A tryptophan sits on one helix of a Myb-like DNA-binding domain-containing protein from Melghirimyces algeriensis, among oily side chains, a few positive charges and several glutamates. This surface is the target for an antibody Fv, a paired heavy-chain and light-chain variable domain. Every structure and binding effect here comes from computation, not measurement.

The target: MLSRPWRMEEDELLVKWVDRFRKMGMSRSETFEYIAEQLNRSAKACNERWNILRRSTHHYSGKKNDSSQKSRWKYMEEKLEANSQEIRQLIQENRRMREEMRFFEKMLLEEYQLLIRLLEQKQPKGRIHRL

The starting binder: VH: QVQLQQSDAELVKPGASVKISCKASGYDFTFYPIHWVKQKPEQGLEWIGYIFPFNDKIKYNEKFKGKATLTADKSSSTAYMQLNSLTSEDSAVYFCKMHFKDYWGQGTTLTVSS VL: DIVMTQSQKFMSTSLGNRVSVTCKASQNVKSYLAWFQQKPGQSPKTLIYSASNRLSGVPDRFTGSGSGTDFTLTINNVQSEDLAEYFCQQYSSYPYTFGGGTKLEIK

Co-folded model of the target and the binder:
């Protein structure tokens, strides 16, 4: 009911605001409460989405001690989500690029066929090849 | 450079309506809420509400529901506040501002003369 | 509505002194409190948010402290340009509300 997919525009805004508020020294709690209010989401949902988006560009931090095994589990989970998102994005980009290539191929083919018809109307032979 | 430029001072009669503009420049207008604040010398500052152009979310101070109407035009990067059924109590300086930033409009003085 | 009270309407001091402007909330506002400065004839200027976080460009002689209901803006080494009115604002709960203001005068 209140759980809805995240749009790209919302992802972009979330990333921008978290970065801005972190640079301003704002606490993590206040940051996500404010963002949640503005986007009509829960602070938990914003925090979870941020962690997913952050993983797409991150690698393991050097922090350790008795929490290092828990950090490895979190790192592996974050890396799997980031890779999954990246794969989906690459698939979409690949599909778009293939559609663009087909569009240009069709456009060039249509122009070539038009030129052939115009030249054949003035020289009624099967092809353009002679003097 | 971020700038919030408000419309000029207004002198109006009781019962009229006025629409104050706040034109934003130097940033992505849709990504930040615009807040409106009323200032009277004897009553200090009052928060009227905000509009968030990203999703058209509006929040009003209950005191100003019915008095103020907040809108935004994304194509011109301009936020508006309309004040209805004006009385002398509406005479004030009105500011638009961004939250968590030091960007305030220059203020619009509204004078409602009897 | 959360009432924000600045009990000192006026304060007078000398250059170089230390002054403290107080602000009390009628309910717990956590650390969701901002401080503003307004010089005569100008728009307000944001000094501090989140009770203690100075905005970029605000001199470090301005210090915010407190949480919950009791907040203080401290101005160390008061300068002549600090002649202004100072307001607190809570943004914990709607409607956001301001204190009544404290006018700082320099002798």
């Amino acid at each position: 009911m209140l759980s809805r997919p995240w749009r790209m525009e919302e992802d972009e805004l979330l990333v921008k605001w978290v970065d801005r508020f972190r640079k301003m020294g704002m606490s993590r709690s206040e940051t996500f409460e404010y963002i949640a209010e503005q986007l009509n989401r829960s602070a938990k949902a914003c925090n979870e989405r941020w962690n997913i988006l952050r993983r797409s560009t991150h690698h393991y931090s050097g922090k350790k001690n008795d929490s290092s095994q828990k950090s490895r589990w979190k790192y592996m989970e974050e890396k799997l989500e980031a890779n999954s998102q990246e794969i989906r994005q690459l698939i979409q980009e690949n599909r778009r690029m293939r559609e663009e290539m087909r569009f240009f191929e069709k456009m060039l083919l249509e122009e070539y066929q038009l030129l052939i018809r115009l030249l054949e109307q003035k020289q009624p032979k099967g092809r353009i090849h002679r003097l | 450079q971020v700038q919030l430029q408000q419309s000029d001072a207004e002198l109006v009669k009781p019962g009229a309506s006025v629409k104050i503009s706040c034109k934003a420049s130097g940033y992505d207008f849709t990504f930040y809420p615009i807040h409106w604040v009323k200032q009277k010398p004897e009553q200090g500052l009052e928060w009227i509400g905000y509009i968030f152009p990203f999703n058209d979310k509006i929040k009003y101070n209950e005191k100003f529901k019915g008095k103020a109407t907040l809108t935004a035009d994304k194509s011109s990067s301009t936020a508006y506040m309309q004040l209805n059924s004006l009385t002398s109590e509406d005479s004030a300086v009105y500011f638009c501002k961004m939250h968590f930033k030091d960007y305030w409009g220059q203020g619009t003085t509204l004078t409602v003369s009897s | 509505d959360i009432v924000m009270t600045q009990s000192q309407k006026f304060m007078s001091t000398s250059l170089g002194n230390r002054v403290s402007v107080t602000c009390k909330a009628s309910q717990n506002v956590k650390s969701y409190l901002a401080w503003f400065q307004q010089k005569p004839g100008q728009s307000p200027k944001t000094l501090i948010y989140s009770a203690s976080n100075r905005l970029s460009g605000v001199p470090d002689r301005f210090t915010g402290s407190g949480s919950g209901t009791d907040f203080t803006l401290t101005i160390n080494n008061v300068q002549s340009e600090d002649l202004a009115e100072y307001f607190c604002q809570q943004y914990s709960s709607y409607p956001y509300t301001f204190g009544g203001g404290t006018k700082l005068e320099i002798k």

Numbering runs sequentially along each chain, without an antibody numbering scheme. Binder residues are marked heavy-chain or light-chain, and unmarked ones, like that tryptophan, W17, belong to the target. Each design is built on and compared with the best so far, called the reference.

## Proline in the third heavy-chain loop

Heavy-chain F100 nestles against F21, M24, M26 and Y34. Is the F100P variant predicted to bind more tightly than the reference?

No; predicted binding is weaker. Proline keeps only F21, although heavy-chain H99 gains a hydrogen bond to Y34. The small ring probably covers too little of this hydrophobic patch.

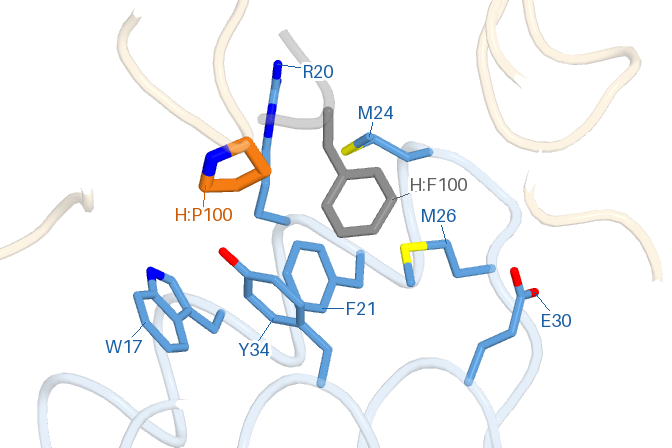
Heavy-chain F100P near F21, M24, M26 and Y34, with the old side chain gray, the new one orange and target residues blue. These views use one predicted model apiece and draw its polar contacts as dashes; the text follows the consensus of the predictions, so the two can differ.

## Two glycines and a glutamine

Heavy-chain Y50 hydrogen-bonds to Q38, heavy-chain K57 engages E37, Q38 and N40, and light-chain Y49 rests on M24. Is heavy-chain Y50G/K57G with light-chain Y49Q predicted to be enhancing, neutral or detrimental?

Detrimental, in the model. Neither glycine holds a steady contact, and the glutamine only grazes M24. The lost polar bonds are a likely cost, though the replacements cannot be judged separately.

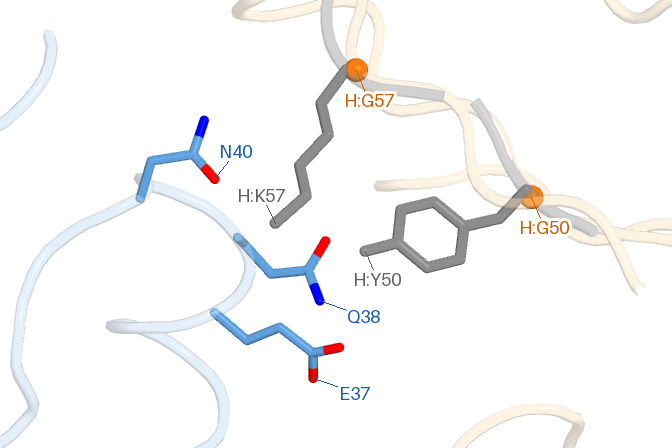
Heavy-chain Y50G/K57G beside E37, Q38 and N40.

## Asparagine beside E30

Light-chain S50, in that chain's second binding loop, hydrogen-bonds to E30. If we introduce S50N, does predicted binding go down?

Yes, it drops sharply, and the complex cannot be modelled reliably. Asparagine can also donate a hydrogen bond, so its extra size may be the trouble.

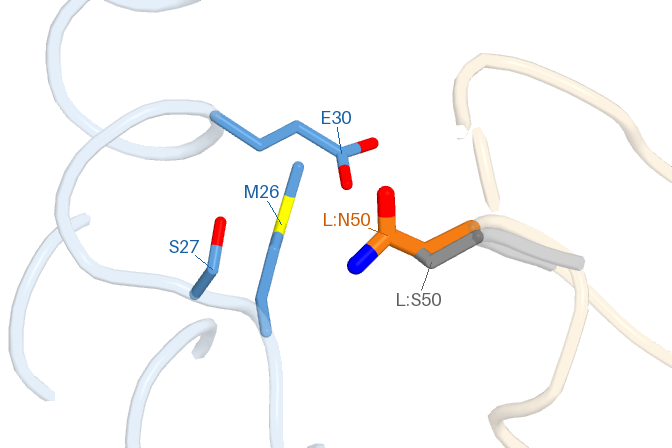
Light-chain S50N overlaid on the reference pose, near M26, S27 and E30.

## A question of one hydroxyl

Light-chain Y91, in the third loop, also hydrogen-bonds to E30. Should Y91F bind more tightly than the reference?

No; computed binding is weaker. Phenylalanine keeps the ring but hardly reaches E30. The missing hydroxyl is the only chemical difference, which suggests that its bond to the glutamate matters.

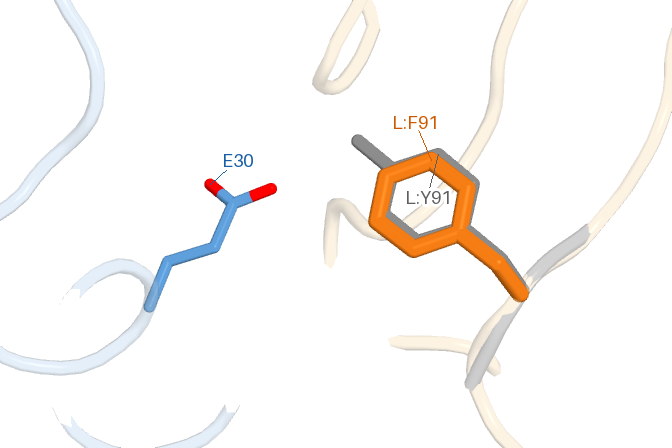
Light-chain Y91F and E30, with the old binder overlaid on the new pose.

## A positive charge on each chain

Heavy-chain Y32 lies against W17 and R20, while light-chain L55 just brushes M24. How does the model classify heavy-chain Y32R with light-chain L55K?

As strongly detrimental, with no dependable placement of the binder. An arginine next to R20 could be repelled, but the lysine may share the blame.

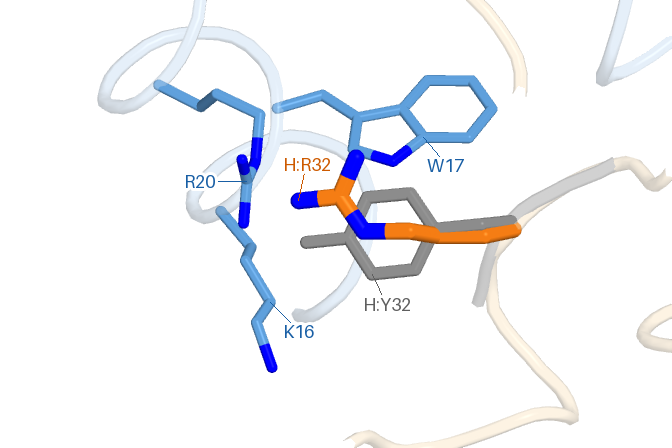
Heavy-chain Y32R overlaid on the reference pose, near K16, W17 and R20.

## Three aromatic positions

Heavy-chain F31 touches E12, L13 and K16, and its backbone hydrogen-bonds to W17. Heavy-chain Y32 meets W17 and R20, and heavy-chain F54 covers E9, E10, L13 and L39. Does F31Y/Y32R/F54Y lower predicted binding?

Yes, steeply, and the structure is again uncertain. Heavy-chain Y32R is common to this design and the previous one, making it a suspect, but it is never tested alone.

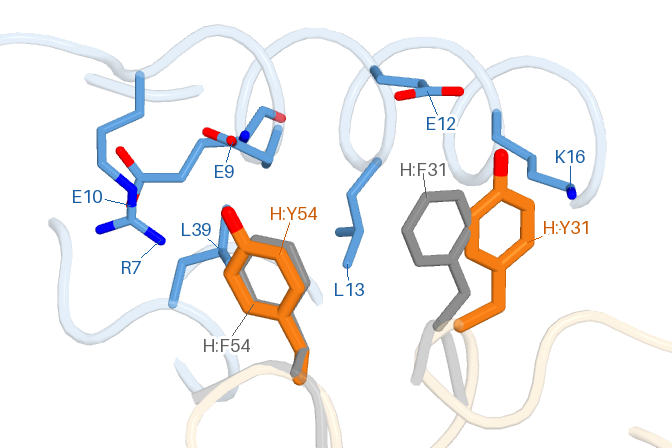
Heavy-chain F31Y/F54Y overlaid on the reference pose, near E9, E10, E12, L13, K16 and L39.

## Arginine in, lysine out

Heavy-chain P33 sits against W17, and light-chain K30 forms a salt bridge, a pairing of opposite charges, with E33. Is heavy-chain P33R with light-chain K30L expected to bind more tightly?

No; predicted binding is far weaker, and no convincing arrangement emerges. Arginine may fit poorly beside the tryptophan, and leucine cannot form the salt bridge. Either could be responsible.

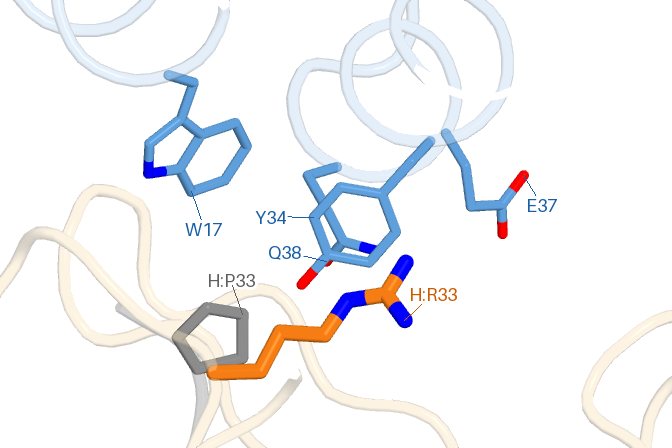
Heavy-chain P33R overlaid on the reference pose, near W17, Y34, E37 and Q38.

## Redistributing bulk

Heavy-chain P33 touches W17, heavy-chain Y50 bonds to Q38, and light-chain Y49, a framework residue outside the loops, meets M24. Is heavy-chain P33L/Y50S with light-chain Y49F enhancing, neutral or detrimental?

Roughly neutral, by prediction. Serine lets go of Q38, and light-chain Y94 loses its hydrogen bond to E37. Meanwhile leucine reaches both W17 and Q38, and phenylalanine adds M26. The new packing may offset the losses, but the reference stays.

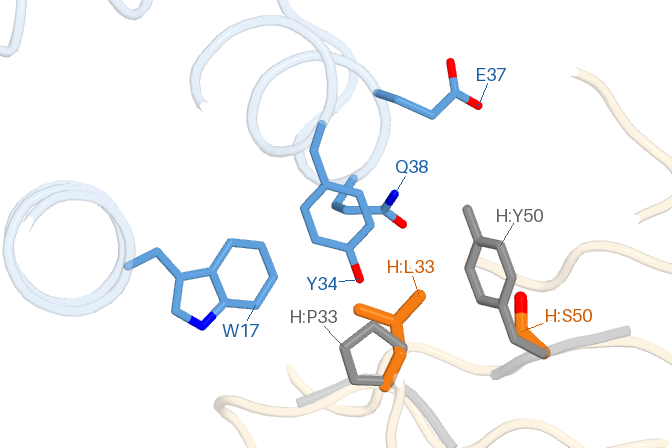
Heavy-chain P33L/Y50S among W17, Y34, E37 and Q38.

## Isoleucine beside E30

Back at light-chain S50, the hydroxyl bonds to E30. If we introduce S50I, does computed binding go down?

Yes, it drops. Isoleucine finds M24 and M26, but the binder shifts, breaking the hydrogen bonds from light-chain Y91 to E30 and light-chain N53 to the G25 backbone. Together with the asparagine result, this suggests a spot suited to something small and polar.

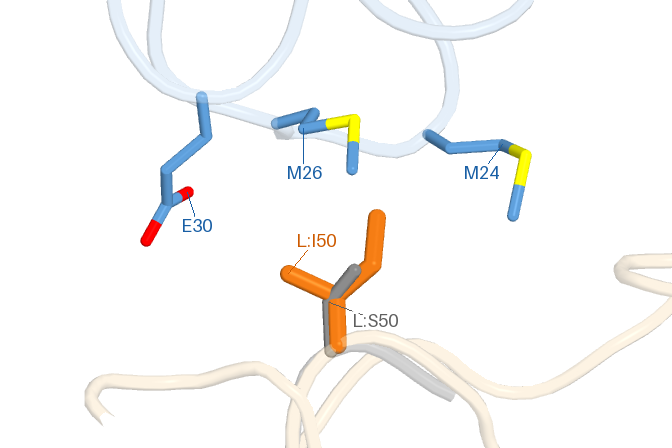
Light-chain S50I near M24, M26 and E30, with the old binder overlaid on the new pose.

## Histidine in the second heavy-chain loop

Heavy-chain K57 forms a salt bridge with E37, hydrogen-bonds to its backbone and to N40, and leans on Q38. Should K57H bind more tightly than the reference?

No; predicted binding is much weaker, with no trustworthy structure. Histidine is shorter and mostly uncharged at neutral pH, so it probably cannot sustain the lysine's network.

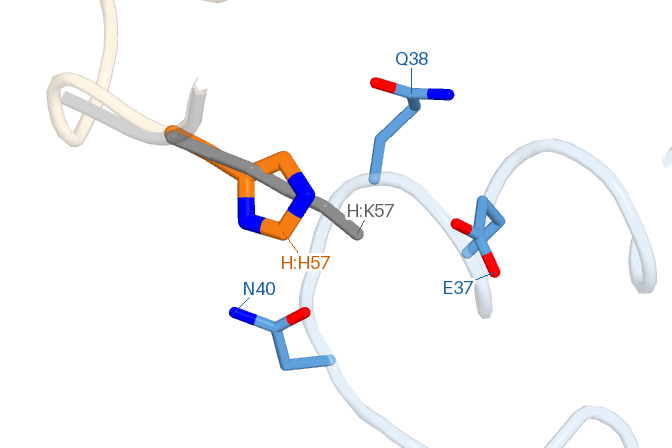
Heavy-chain K57H overlaid on the reference pose, near E37, Q38 and N40.

## Around the methionines

Heavy-chain F100 covers F21, M24, M26 and Y34, heavy-chain K101 lies close to the like-charged R20, and light-chain Y49 touches M24. What is the predicted effect of heavy-chain F100S/K101L with light-chain Y49T?

Strongly detrimental, and the model cannot settle on a complex. Stripping both aromatic rings from the hydrophobic patch is a plausible cause. The leucine's own effect is unknown.

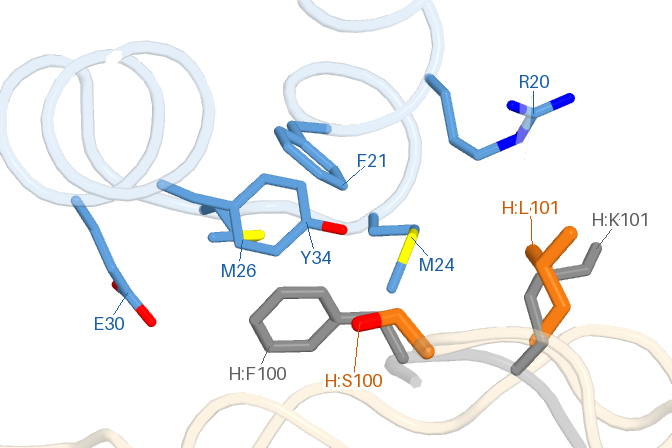
Heavy-chain F100S/K101L near R20, F21, M24, M26 and Y34.

## Phenylalanine and arginine

Heavy-chain H99 contacts Y34, while light-chain Y32 rests on E30 and hydrogen-bonds to E33. Does heavy-chain H99F with light-chain Y32R reduce predicted binding?

No, it holds steady, and the reference is kept. Arginine forms a salt bridge with E33, but phenylalanine makes only glancing contact with Y34. A gain and a loss may cancel, or both may be minor.

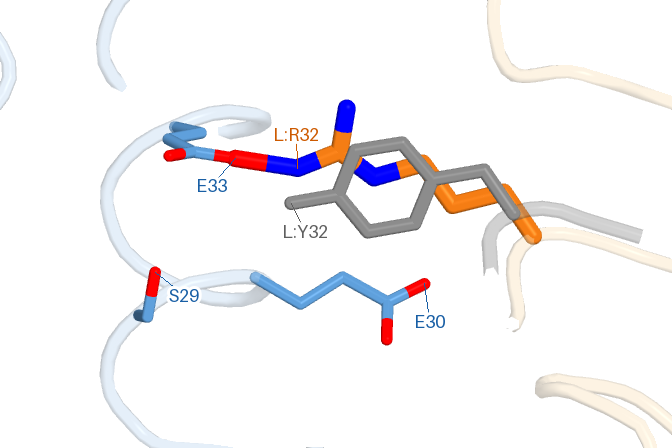
Light-chain Y32R beside S29, E30 and E33.

## Reversing a charge

Heavy-chain K101 presses its positive side chain close to R20. Is the K101E variant predicted to bind more tightly?

Yes, it binds more tightly in the model. Glutamate forms a salt bridge with R20, so the gain probably comes from turning repulsion into attraction. This single replacement is carried forward in a new reference.

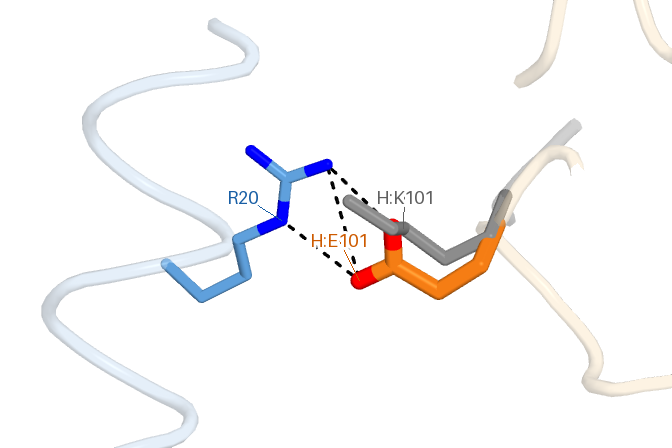
Heavy-chain K101E facing R20.

## Aspartate, proline and arginine

Heavy-chain F31 meets E12, L13, K16 and W17, heavy-chain F100 covers the patch around F21, and light-chain Y32 touches E30 and E33. Is heavy-chain F31D/F100P with light-chain Y32R enhancing, neutral or detrimental?

Neutral, as computed, so none is kept. Aspartate pairs with K16, and arginine with E30 and E33, though light-chain K30 loses its salt bridge. Proline touches F21 and Y34 but neither methionine. Since heavy-chain F100P was unfavorable alone, the new charge pairs may be compensating for it.

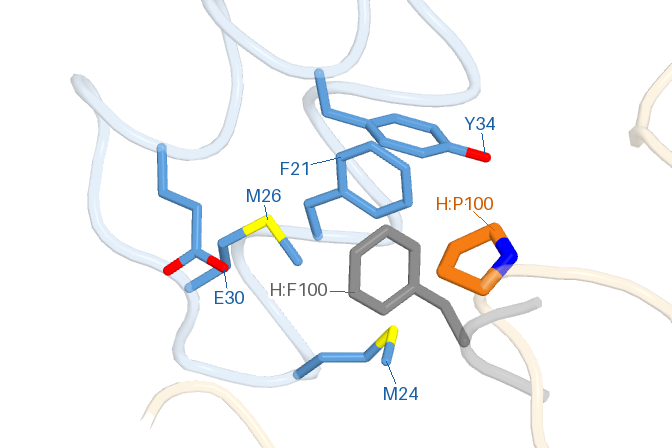
Heavy-chain F100P near F21, M24, M26 and Y34.

## Facing the glutamates

Light-chain K30 pairs with E33, light-chain Y32 touches E30 and E33, and light-chain A51 has no stable contact. If we introduce K30R/Y32R/A51S, does predicted binding go down?

No, it goes up, and all three join the reference. Light-chain R30 keeps the salt bridge to E33, while light-chain R32 pairs with both glutamates. The serine makes no lasting contact, and light-chain N53 loses its bond to G25. Matching this acidic stretch with positive charge likely helps, though no replacement is isolated.

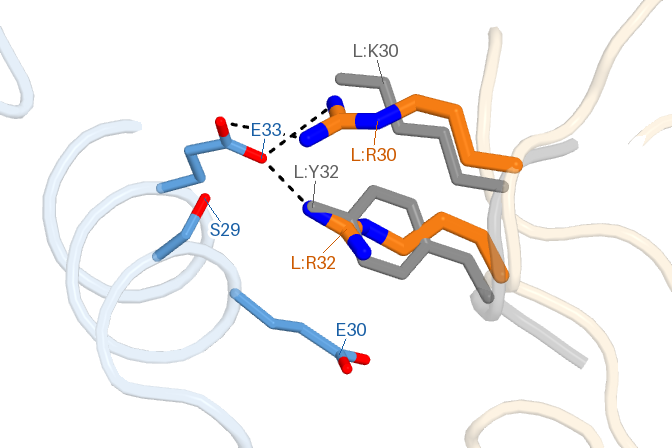
Light-chain K30R/Y32R beside S29, E30 and E33.

## Leucine, tyrosine and serine

Heavy-chain Y50 bonds to Q38, heavy-chain F100 covers F21, M24, M26 and Y34, and light-chain Y49 meets M24. Should heavy-chain Y50L/F100Y with light-chain Y49S bind more tightly?

No; modelled binding is far weaker. The binder shifts, leucine and serine find no steady partners, and the new tyrosine merely skims M24. Heavy-chain K57 also loses its salt bridge to E37 and its bond to N40. Disturbing several supports together probably unseats the interface.

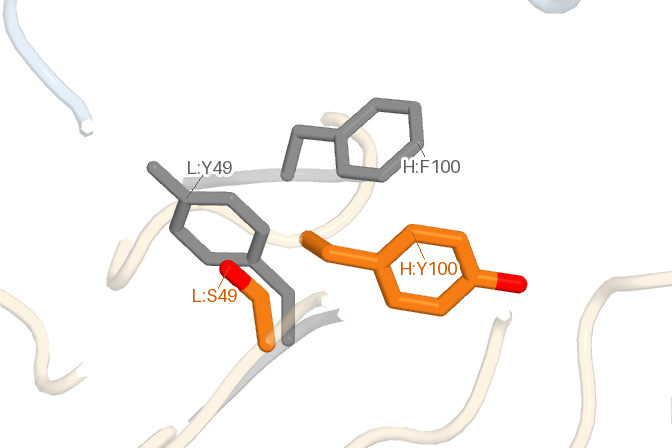
Heavy-chain F100Y and light-chain Y49S, with the old binder overlaid on the new pose and no target residue close enough to draw.

## Glutamate and phenylalanine

In the current reference, heavy-chain F31 touches E12 and K16 and bonds to W17 through its backbone, while light-chain Y49 rests on M24. How does the model classify heavy-chain F31E with light-chain Y49F?

As enhancing, and both are kept. Glutamate forms a salt bridge with K16, touches L13 and preserves the backbone bond. Phenylalanine spans M24 and M26, and light-chain N53 regains its bond to G25. Both side chains seem well matched to their surroundings, but their shares of the gain are unknown.

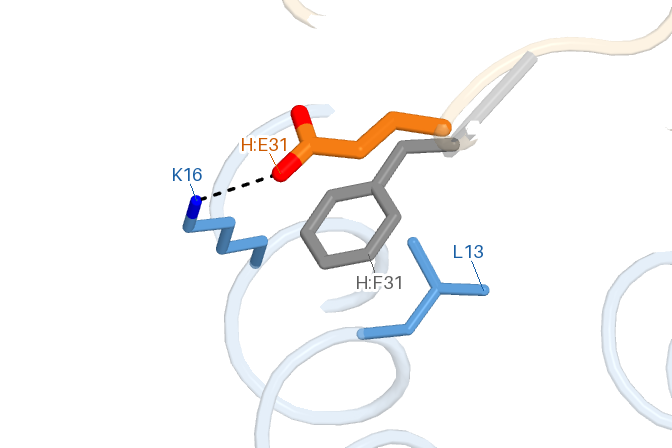
Heavy-chain F31E near L13 and K16, with the old binder overlaid on the new pose.

## What this target wants

The best design carries heavy-chain F31E/K101E and light-chain K30R/Y32R/Y49F/A51S. Its interface is modelled with confidence, and its predicted binding is far better than the starting binder's.

Its sequence: VH: QVQLQQSDAELVKPGASVKISCKASGYDFTEYPIHWVKQKPEQGLEWIGYIFPFNDKIKYNEKFKGKATLTADKSSSTAYMQLNSLTSEDSAVYFCKMHFEDYWGQGTTLTVSS VL: DIVMTQSQKFMSTSLGNRVSVTCKASQNVRSRLAWFQQKPGQSPKTLIFSSSNRLSGVPDRFTGSGSGTDFTLTINNVQSEDLAEYFCQQYSSYPYTFGGGTKLEIK

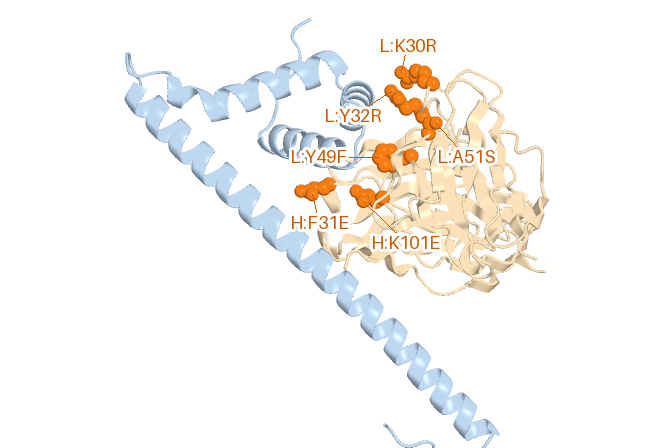
The whole final complex, with the target pale blue, the binder pale orange and side chains that differ from the start as orange spheres.

The predictions favor matching charges locally: glutamates at heavy-chain 31 and 101 for K16 and R20, arginines at light-chain 30 and 32 for E30 and E33, and lysine at heavy-chain 57 for E37. Of these, only heavy-chain E101 and K57 are backed by single replacements.

They also favor phenylalanine at heavy-chain 100 and light-chain 49 over the patch formed by F21, M24, M26 and Y34, and the hydroxyls of light-chain S50 and Y91 for E30. Heavy-chain P33, Y50, F52 and F54 supply the packing around L13, W17, Q38 and L39, although a leucine and serine pair at 33 and 50 is tolerated in one combination.

The predictions argue against positive charge beside R20, larger side chains at light-chain 50, shortening heavy-chain K57, and taking aromatic cover off the methionines with nothing to make up for it.